Student: The target is bacterial ribosome-binding factor A: MTTHARPERVGQEIQAAIGALLTRGELRDPRIGFITITGVKVSPDLRVAKVFYSMLGTDQEKADTQKGLDAAKGFVRREVTSAVNLRVSPEIFFAFDASVGEGDKIDRLLREVRGKEGW

The starting minibinder is: MTKEELKKEMVEIAKNFEPELKKNGMTPEGFLRMVLRDAPRRKNKERFLGNTYFQVKKYGGSEEDAKRFVSFLKEYISQ

Folding the sequences together gives this model.
Amino acid sequence: MTTHARPERVGQEIQAAIGALLTRGELRDPRIGFITITGVKVSPDLRVAKVFYSMLGTDQEKADTQKGLDAAKGFVRREVTSAVNLRVSPEIFFAFDASVGEGDKIDRLLREVRGKEGW
Amino acid sequence: MTKEELKKEMVEIAKNFEPELKKNGMTPEGFLRMVLRDAPRRKNKERFLGNTYFQVKKYGGSEEDAKRFVSFLKEYISQ
């Protein structure tokens, strides 16, 4: 019984649980690209968890990743609930981290790395 | 360098940002495993290497960590 869990701590535990799924290759949908979980926001009543992610990719790759993650949310909900030992299973929503400037910065970094010796 | 030697070098680099990896449920070895699992799924090698560069930095690696990691990764996938 974990009735004393705080949303912030639960969010951190959910983030780690999803990271473990990624490491084990448990999100098998081929539409899901190489993502980083940037944060998890859990509602005060622990019924909703919004999982923020980021990635580099084309617009198509990002759209495919969102579709794959949406299709996987039931599986993720079950795995997270078990791994974090939650009495109330939060509904999972995936949201792309909308840092558009991050995408431009990363493209510039890619060009920088490509132009140096050893790449 | 052999593929095994390259993997060892990349794991050693990932140890530099192990605390942030741990927050995400990952070990340095787990991070590398995730990266290498993704490699055959990518048609554009340059974008894959750039994405990995980005991921190293997002997990707390320095710019030098990211450059060195991707350099070893580039050699690894070229074999």

All structures and outcomes here come from computational predictions, not measurements. What does the binder swap Arg41→Trp do?

Tutor: It is predicted to be strongly deleterious. Arg41, in the binder's second helix, hydrogen-bonds to the backbone of target Pro30 and Ile32. With tryptophan there is no reliable bound pose, perhaps because a rigid ring cannot replace arginine's flexible reach and multiple donors. The starting design remains the current lead.

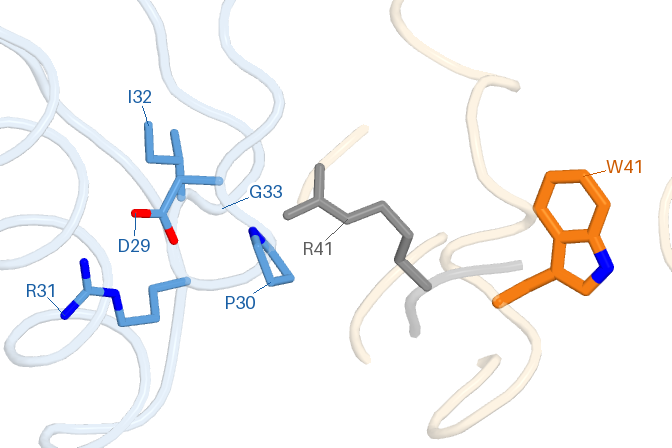
Arg41→Trp laid onto the earlier pose, with the old side chain gray, the new one orange, and target residues including Pro30 and Ile32 blue. Only one of the repeated predictions is pictured each time, with dashes for its possible hydrogen bonds; a bond that most other predictions lack is treated as absent in the text.

Student: What about Gln55→Asn, in the third helix?

Tutor: Predicted affinity decreases. Binder Gln55 rests against target Phe34 and hydrogen-bonds to its backbone and to target Thr36. The mutant's placement is uncertain, but asparagine is one carbon shorter, so its amide may fall short of those partners.

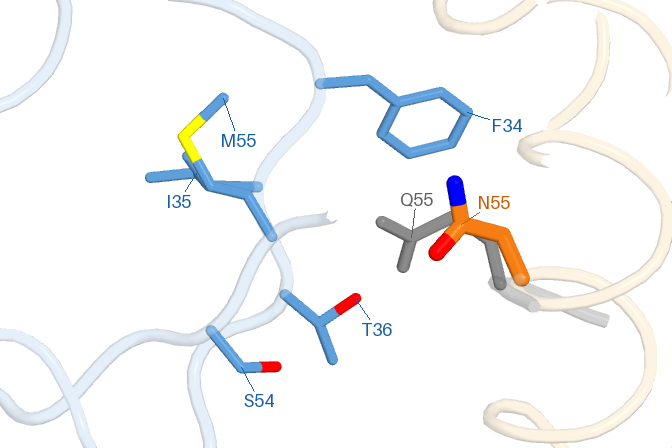
Gln55→Asn beside target Phe34, Ile35 and Thr36.

Student: And Met34→Lys, in the second helix?

Tutor: The modelled interaction gets much weaker. Binder Met34 nestles against target Leu22 and Phe34. Lysine has a similar length but would bring a charge into that greasy patch, a likely reason why no convincing complex emerges.

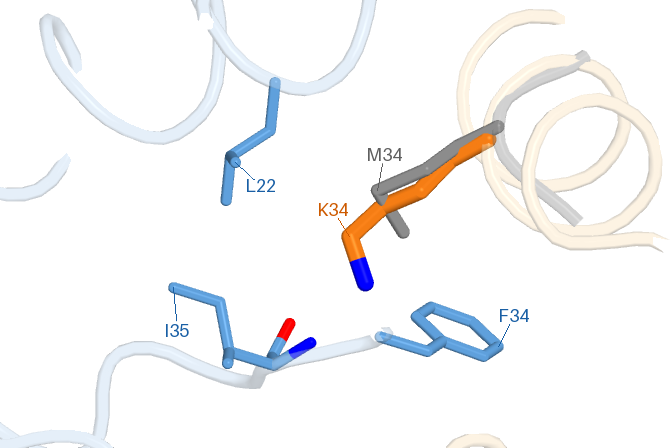
Met34→Lys overlaid on the earlier pose, with target Leu22, Phe34 and Ile35.

Student: How does Asn24→Trp fare in the first helix?

Tutor: Predicted affinity decreases sharply. Binder Asn24 makes a hydrogen bond to target Gln15. The mutant cannot be placed with confidence; the bulky indole may not fit where the small amide does.

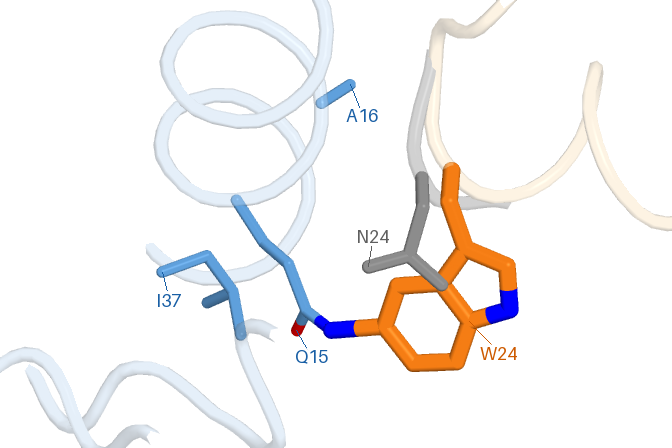
Asn24→Trp near target Gln15, Ala16 and Ile37.

Student: What about a small polar residue there, Asn24→Thr?

Tutor: That is also predicted to be strongly deleterious, and the binding geometry is again unresolved. Excess bulk cannot explain this one. Threonine's short, branched side chain may be unable to reproduce the bond to target Gln15.

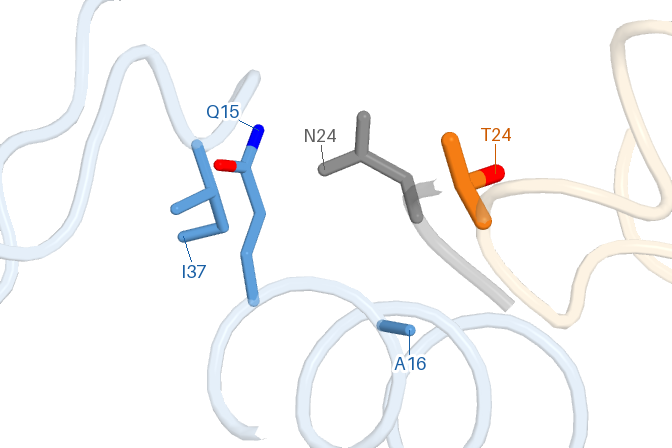
Asn24→Thr with target Gln15, Ala16 and Ile37.

Student: And Asn24→His?

Tutor: The modelled interaction gets weaker, though less severely. Histidine can donate and accept hydrogen bonds, so it may partly imitate asparagine, but its pose is doubtful too. Together, these mutants suggest that pairing with target Gln15 depends on the amide's particular geometry.

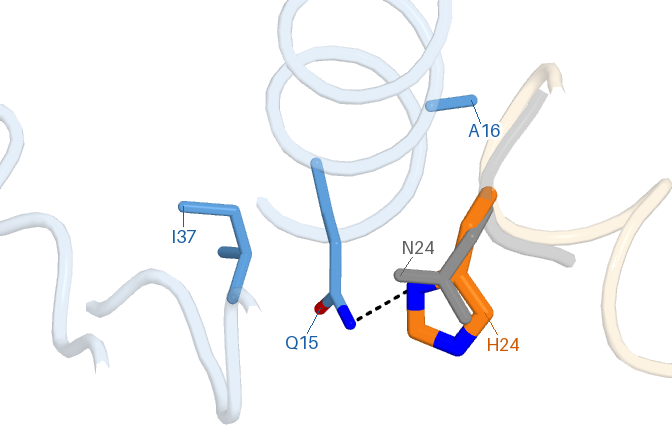
Asn24→His alongside target Gln15, Ala16 and Ile37.

Student: What happens with Arg42→Met, in the loop after the second helix?

Tutor: Predicted affinity increases greatly. Binder Arg42 only grazes target Ile32, Gly33, Phe34 and Glu61, whereas methionine settles against Phe34, whose ring probably suits a nonpolar neighbor. Elsewhere, binder Arg47 gains contact with target Leu56 and a salt bridge to Glu61. Binder Gln55 shifts its backbone hydrogen bond from target Phe34 to Ile35, and binder Phe54 leaves target Ser54 and Met55. Some of the benefit may come from this rearrangement. The mutant becomes the current lead.

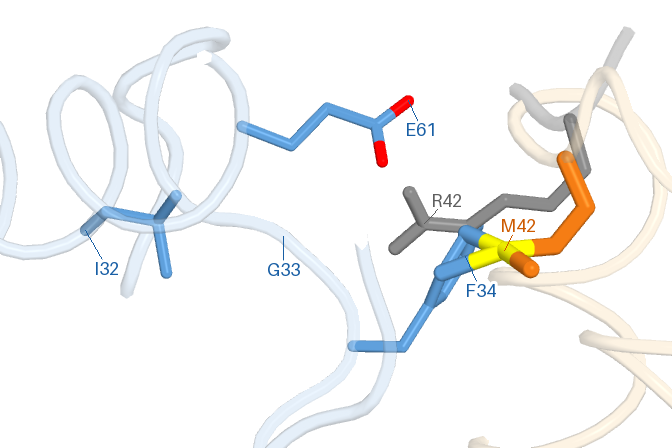
Arg42→Met among target Ile32, Gly33, Phe34 and Glu61.

Student: With Met42 in place, what does Glu46→Met do?

Tutor: It makes the modelled interaction much weaker. Glu46, in the binder's third helix, forms a salt bridge with target Arg114. Methionine touches target Val113 instead, which apparently does not make up for the lost charge pair.

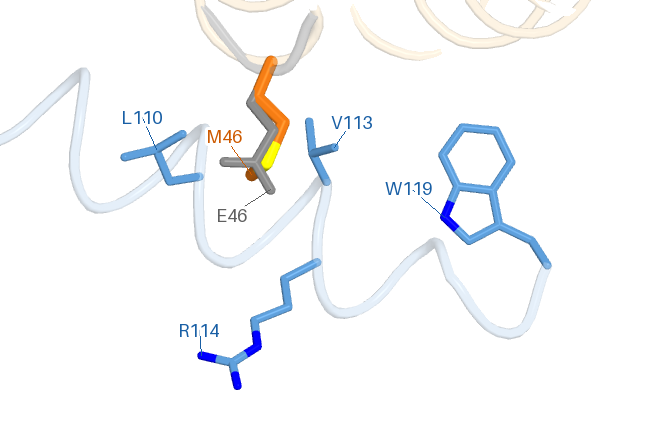
Glu46→Met near target Val113 and Arg114.

Student: And Phe54→Asn, further along that helix?

Tutor: The swap is predicted to be highly deleterious. In the current lead, binder Phe54 lies against target Thr36, Val100 and Glu102. The mutant has no trustworthy pose, plausibly because a small polar amide cannot cover the surface that the ring does.

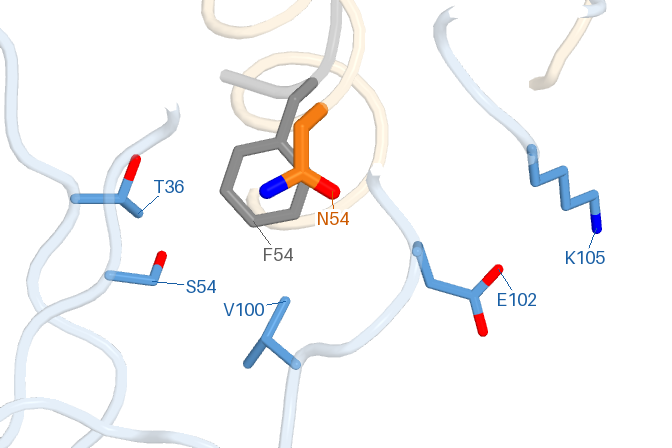
Phe54→Asn with target Thr36, Val100 and Glu102.

Student: What about Gly25→Thr, in the loop after the first helix?

Tutor: There is a large decrease in predicted affinity. Binder Gly25 just brushes target Ala16, Gly19, Ala20 and Thr23, and the mutant's docking is uncertain, so contacts explain little. There may be no room for a side chain against that target helix, or the loop may need a backbone shape that favors glycine.

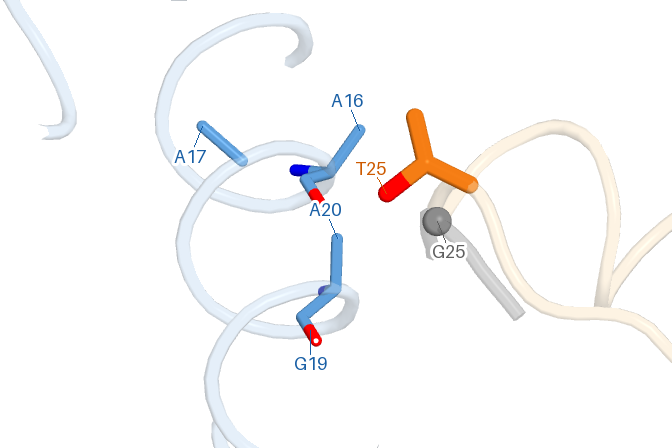
Gly25→Thr superimposed on the earlier pose, beside target Ala16, Gly19 and Ala20.

Student: How does Arg37→Lys, in the second helix, compare?

Tutor: The modelled interaction gets far weaker. Binder Arg37 hydrogen-bonds to the backbone of target Leu22 and Thr23 and leans on target Gly25. Lysine keeps the charge but yields no dependable complex, suggesting that arginine's broad guanidinium group is needed to span both backbone sites.

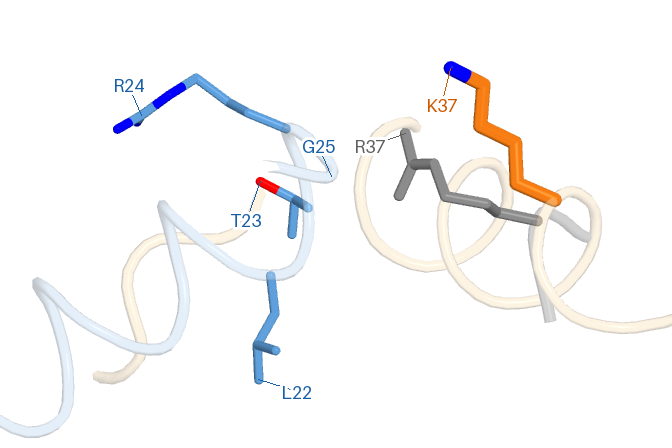
Arg37→Lys laid onto the earlier pose, with target Leu22, Thr23 and Gly25.

Student: What does Lys58→Ser do in the third helix?

Tutor: It is predicted to be deleterious. Binder Lys58 lies against target Thr38, while serine contacts Thr36 instead. Binder Phe54 picks up target Ser54, Met55 and Leu56, but binder Asn24 loses its bond to target Gln15, and binder Met26 and Arg33 both lose target Thr23. The shorter side chain seems to change how the binder sits.

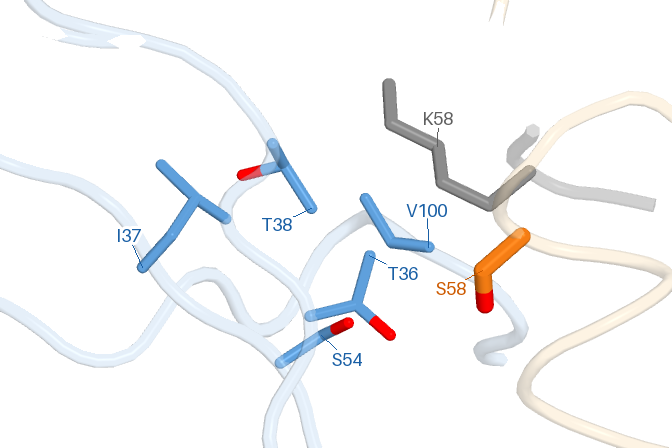
Lys58→Ser near target Thr36, Ile37 and Thr38.

Student: And Lys58→Ala?

Tutor: Predicted affinity decreases here too. Alanine gives up target Thr38 and hardly reaches Thr36, which also loses its hydrogen bond with binder Gln55. New contacts from binder Leu49 and Lys74 to target Trp119 do not compensate. Both short replacements suggest that reach across this target strand matters.

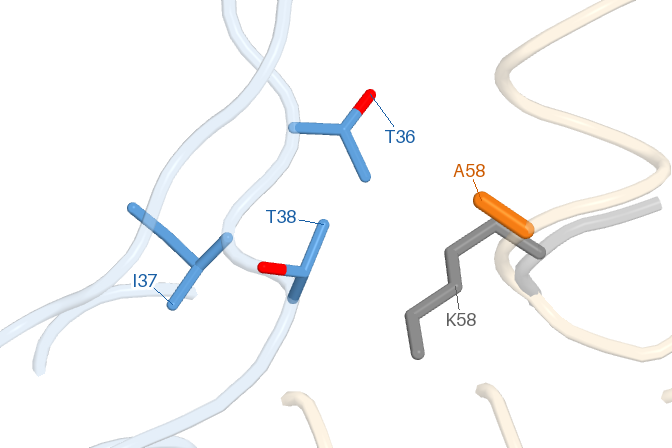
Lys58→Ala beside target Thr36, Ile37 and Thr38.

Student: Back at binder position 46, what about Glu46→Ala?

Tutor: The modelled interaction gets weaker. The salt bridge disappears, and alanine only skims target Leu110, Arg114 and Trp119, although binder Leu49 and Lys74 gain contact with Trp119. The missing charge pair probably hurts both this mutant and the methionine one; the contacts do not settle why methionine costs more.

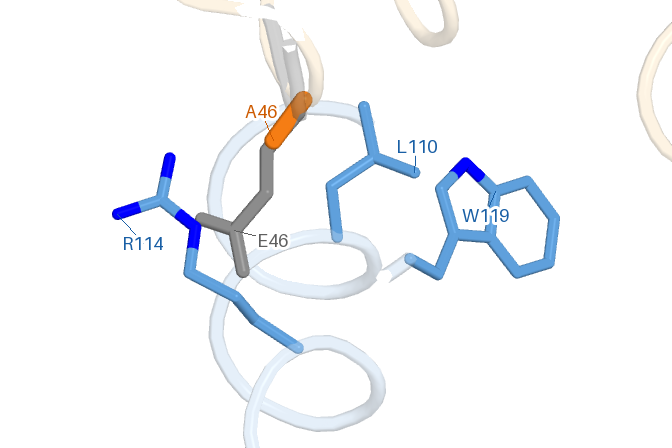
Glu46→Ala with target Leu110, Arg114 and Trp119.

Student: How does Asn51→Phe fare, in the same helix?

Tutor: The prediction is that it is deleterious. Binder Asn51 touches target Phe34 and Leu56. Phenylalanine keeps both and adds target Met55, while binder Tyr53 gains target Val113. However, binder Arg47 loses its salt bridge to target Glu61, and binder Gln55 its bond to the backbone of target Ile35. The extra packing may be worth less than those polar interactions.

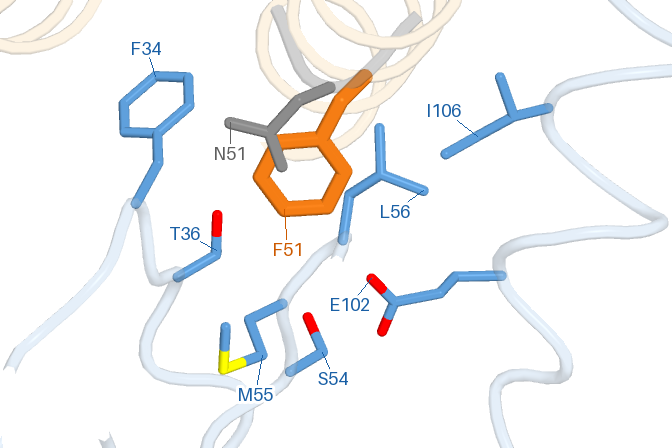
Asn51→Phe among target Phe34, Met55 and Leu56.

Student: What about Asp38→Met, in the second helix?

Tutor: This swap is predicted to be beneficial. Binder Asp38 contacts target Phe34; methionine covers both Gly33 and Phe34, and binder Tyr53 gains target Val113. A longer side chain without a negative charge probably suits this loop and its aromatic ring better. The current lead now carries Met38 and Met42.

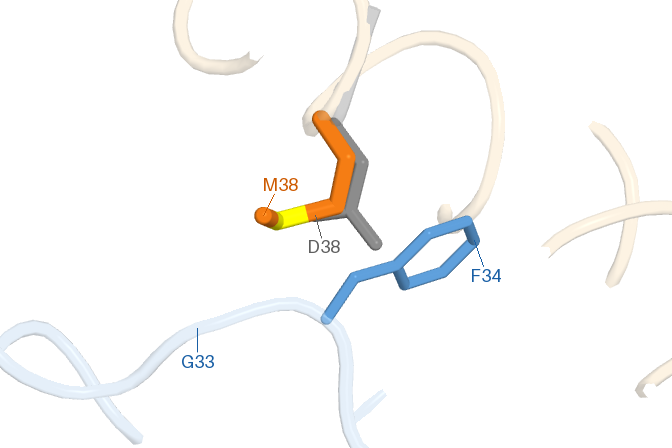
Asp38→Met beside target Gly33 and Phe34.

Student: And Lys58→Phe on that background?

Tutor: The modelled interaction gets stronger. In this background binder Lys58 touches target Thr36 and Thr38, and phenylalanine keeps both, while binder Gln55 and Tyr59 stop packing against Thr36. The contacts alone do not explain the gain. A flat ring may cover the threonine methyl groups better than lysine does, consistent with serine and alanine being too small. Phe58 joins the current lead.

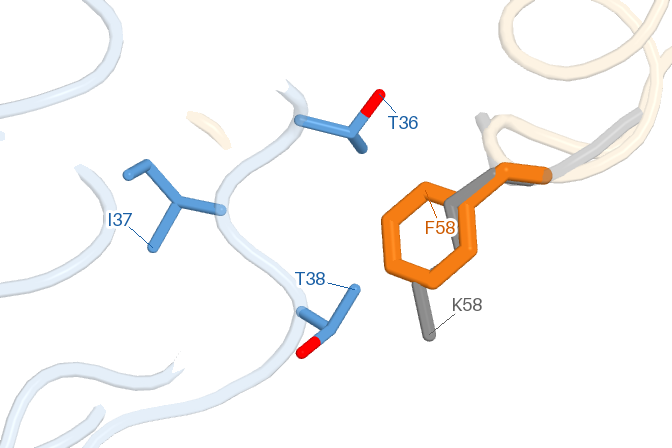
Lys58→Phe with target Thr36, Ile37 and Thr38.

Student: What does Met38→Arg do?

Tutor: It is predicted to be about neutral. Arginine keeps the contacts with target Gly33 and Phe34 and adds hydrogen bonds to the backbone of Ile32 and Gly33, while binder Gln55 regains packing against target Thr36. But binder Arg41 loses its bonds to target Pro30 and Ile32, so gains and losses may cancel. The current lead keeps Met38.

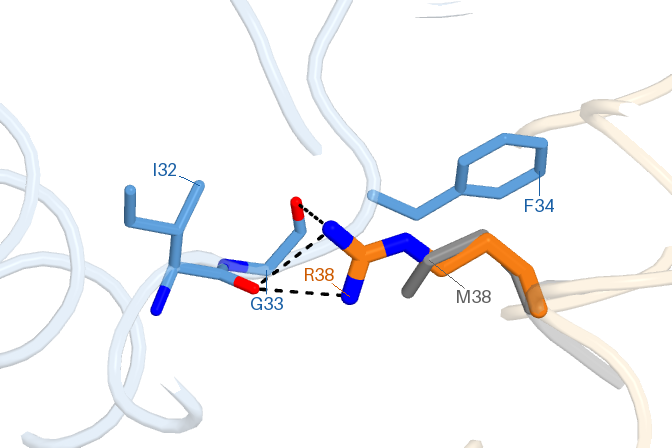
Met38→Arg near target Ile32, Gly33 and Phe34.

Student: Which design comes out best overall?

Tutor: The one combining Arg42→Met, Asp38→Met and Lys58→Phe. Its predicted affinity is much higher than the starting design's, and its interface is modelled with confidence.

Its sequence is: MTKEELKKEMVEIAKNFEPELKKNGMTPEGFLRMVLRMAPRMKNKERFLGNTYFQVKFYGGSEEDAKRFVSFLKEYISQ

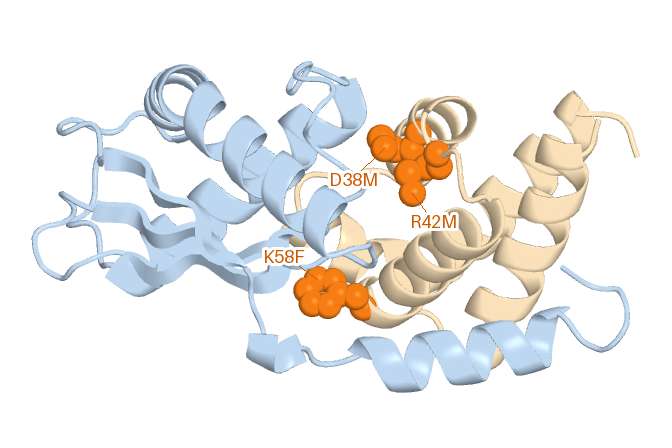
The final complex, with the target pale blue, the binder pale orange, and the changed side chains Met38, Met42 and Phe58 as orange spheres.

Student: So what does this target want from a binder?

Tutor: The predictions favor a largely nonpolar cradle around target Phe34, including binder Met34, Val35, Met38, Met42 and Phe48. Position 38 seems to prefer a long side chain, with arginine doing about as well as methionine. They also favor aromatic rings at binder 54, against target Thr36, Val100 and Ile106, and at binder 58, over target Thr36 and Thr38.

Around that packing, they favor precisely matched polar groups: binder Arg37 and Arg41 for the target's backbone, Asn24 for target Gln15, Gln55 for target Ile35 and Thr36, and Glu46 for target Arg114. In the final model, binder Asn51 also bonds to the backbone of target Leu56, and binder Arg47 pairs with target Glu61.

On the binder, the predictions argue against lysine at 34, threonine in place of Gly25, a bulky ring at 24, 41 or 51, small residues at 54 or 58, and losing the acid at 46. Even conservative swaps, such as lysine at 37 or asparagine at 55, weaken the modelled interaction, so reach and geometry appear to matter alongside chemical class.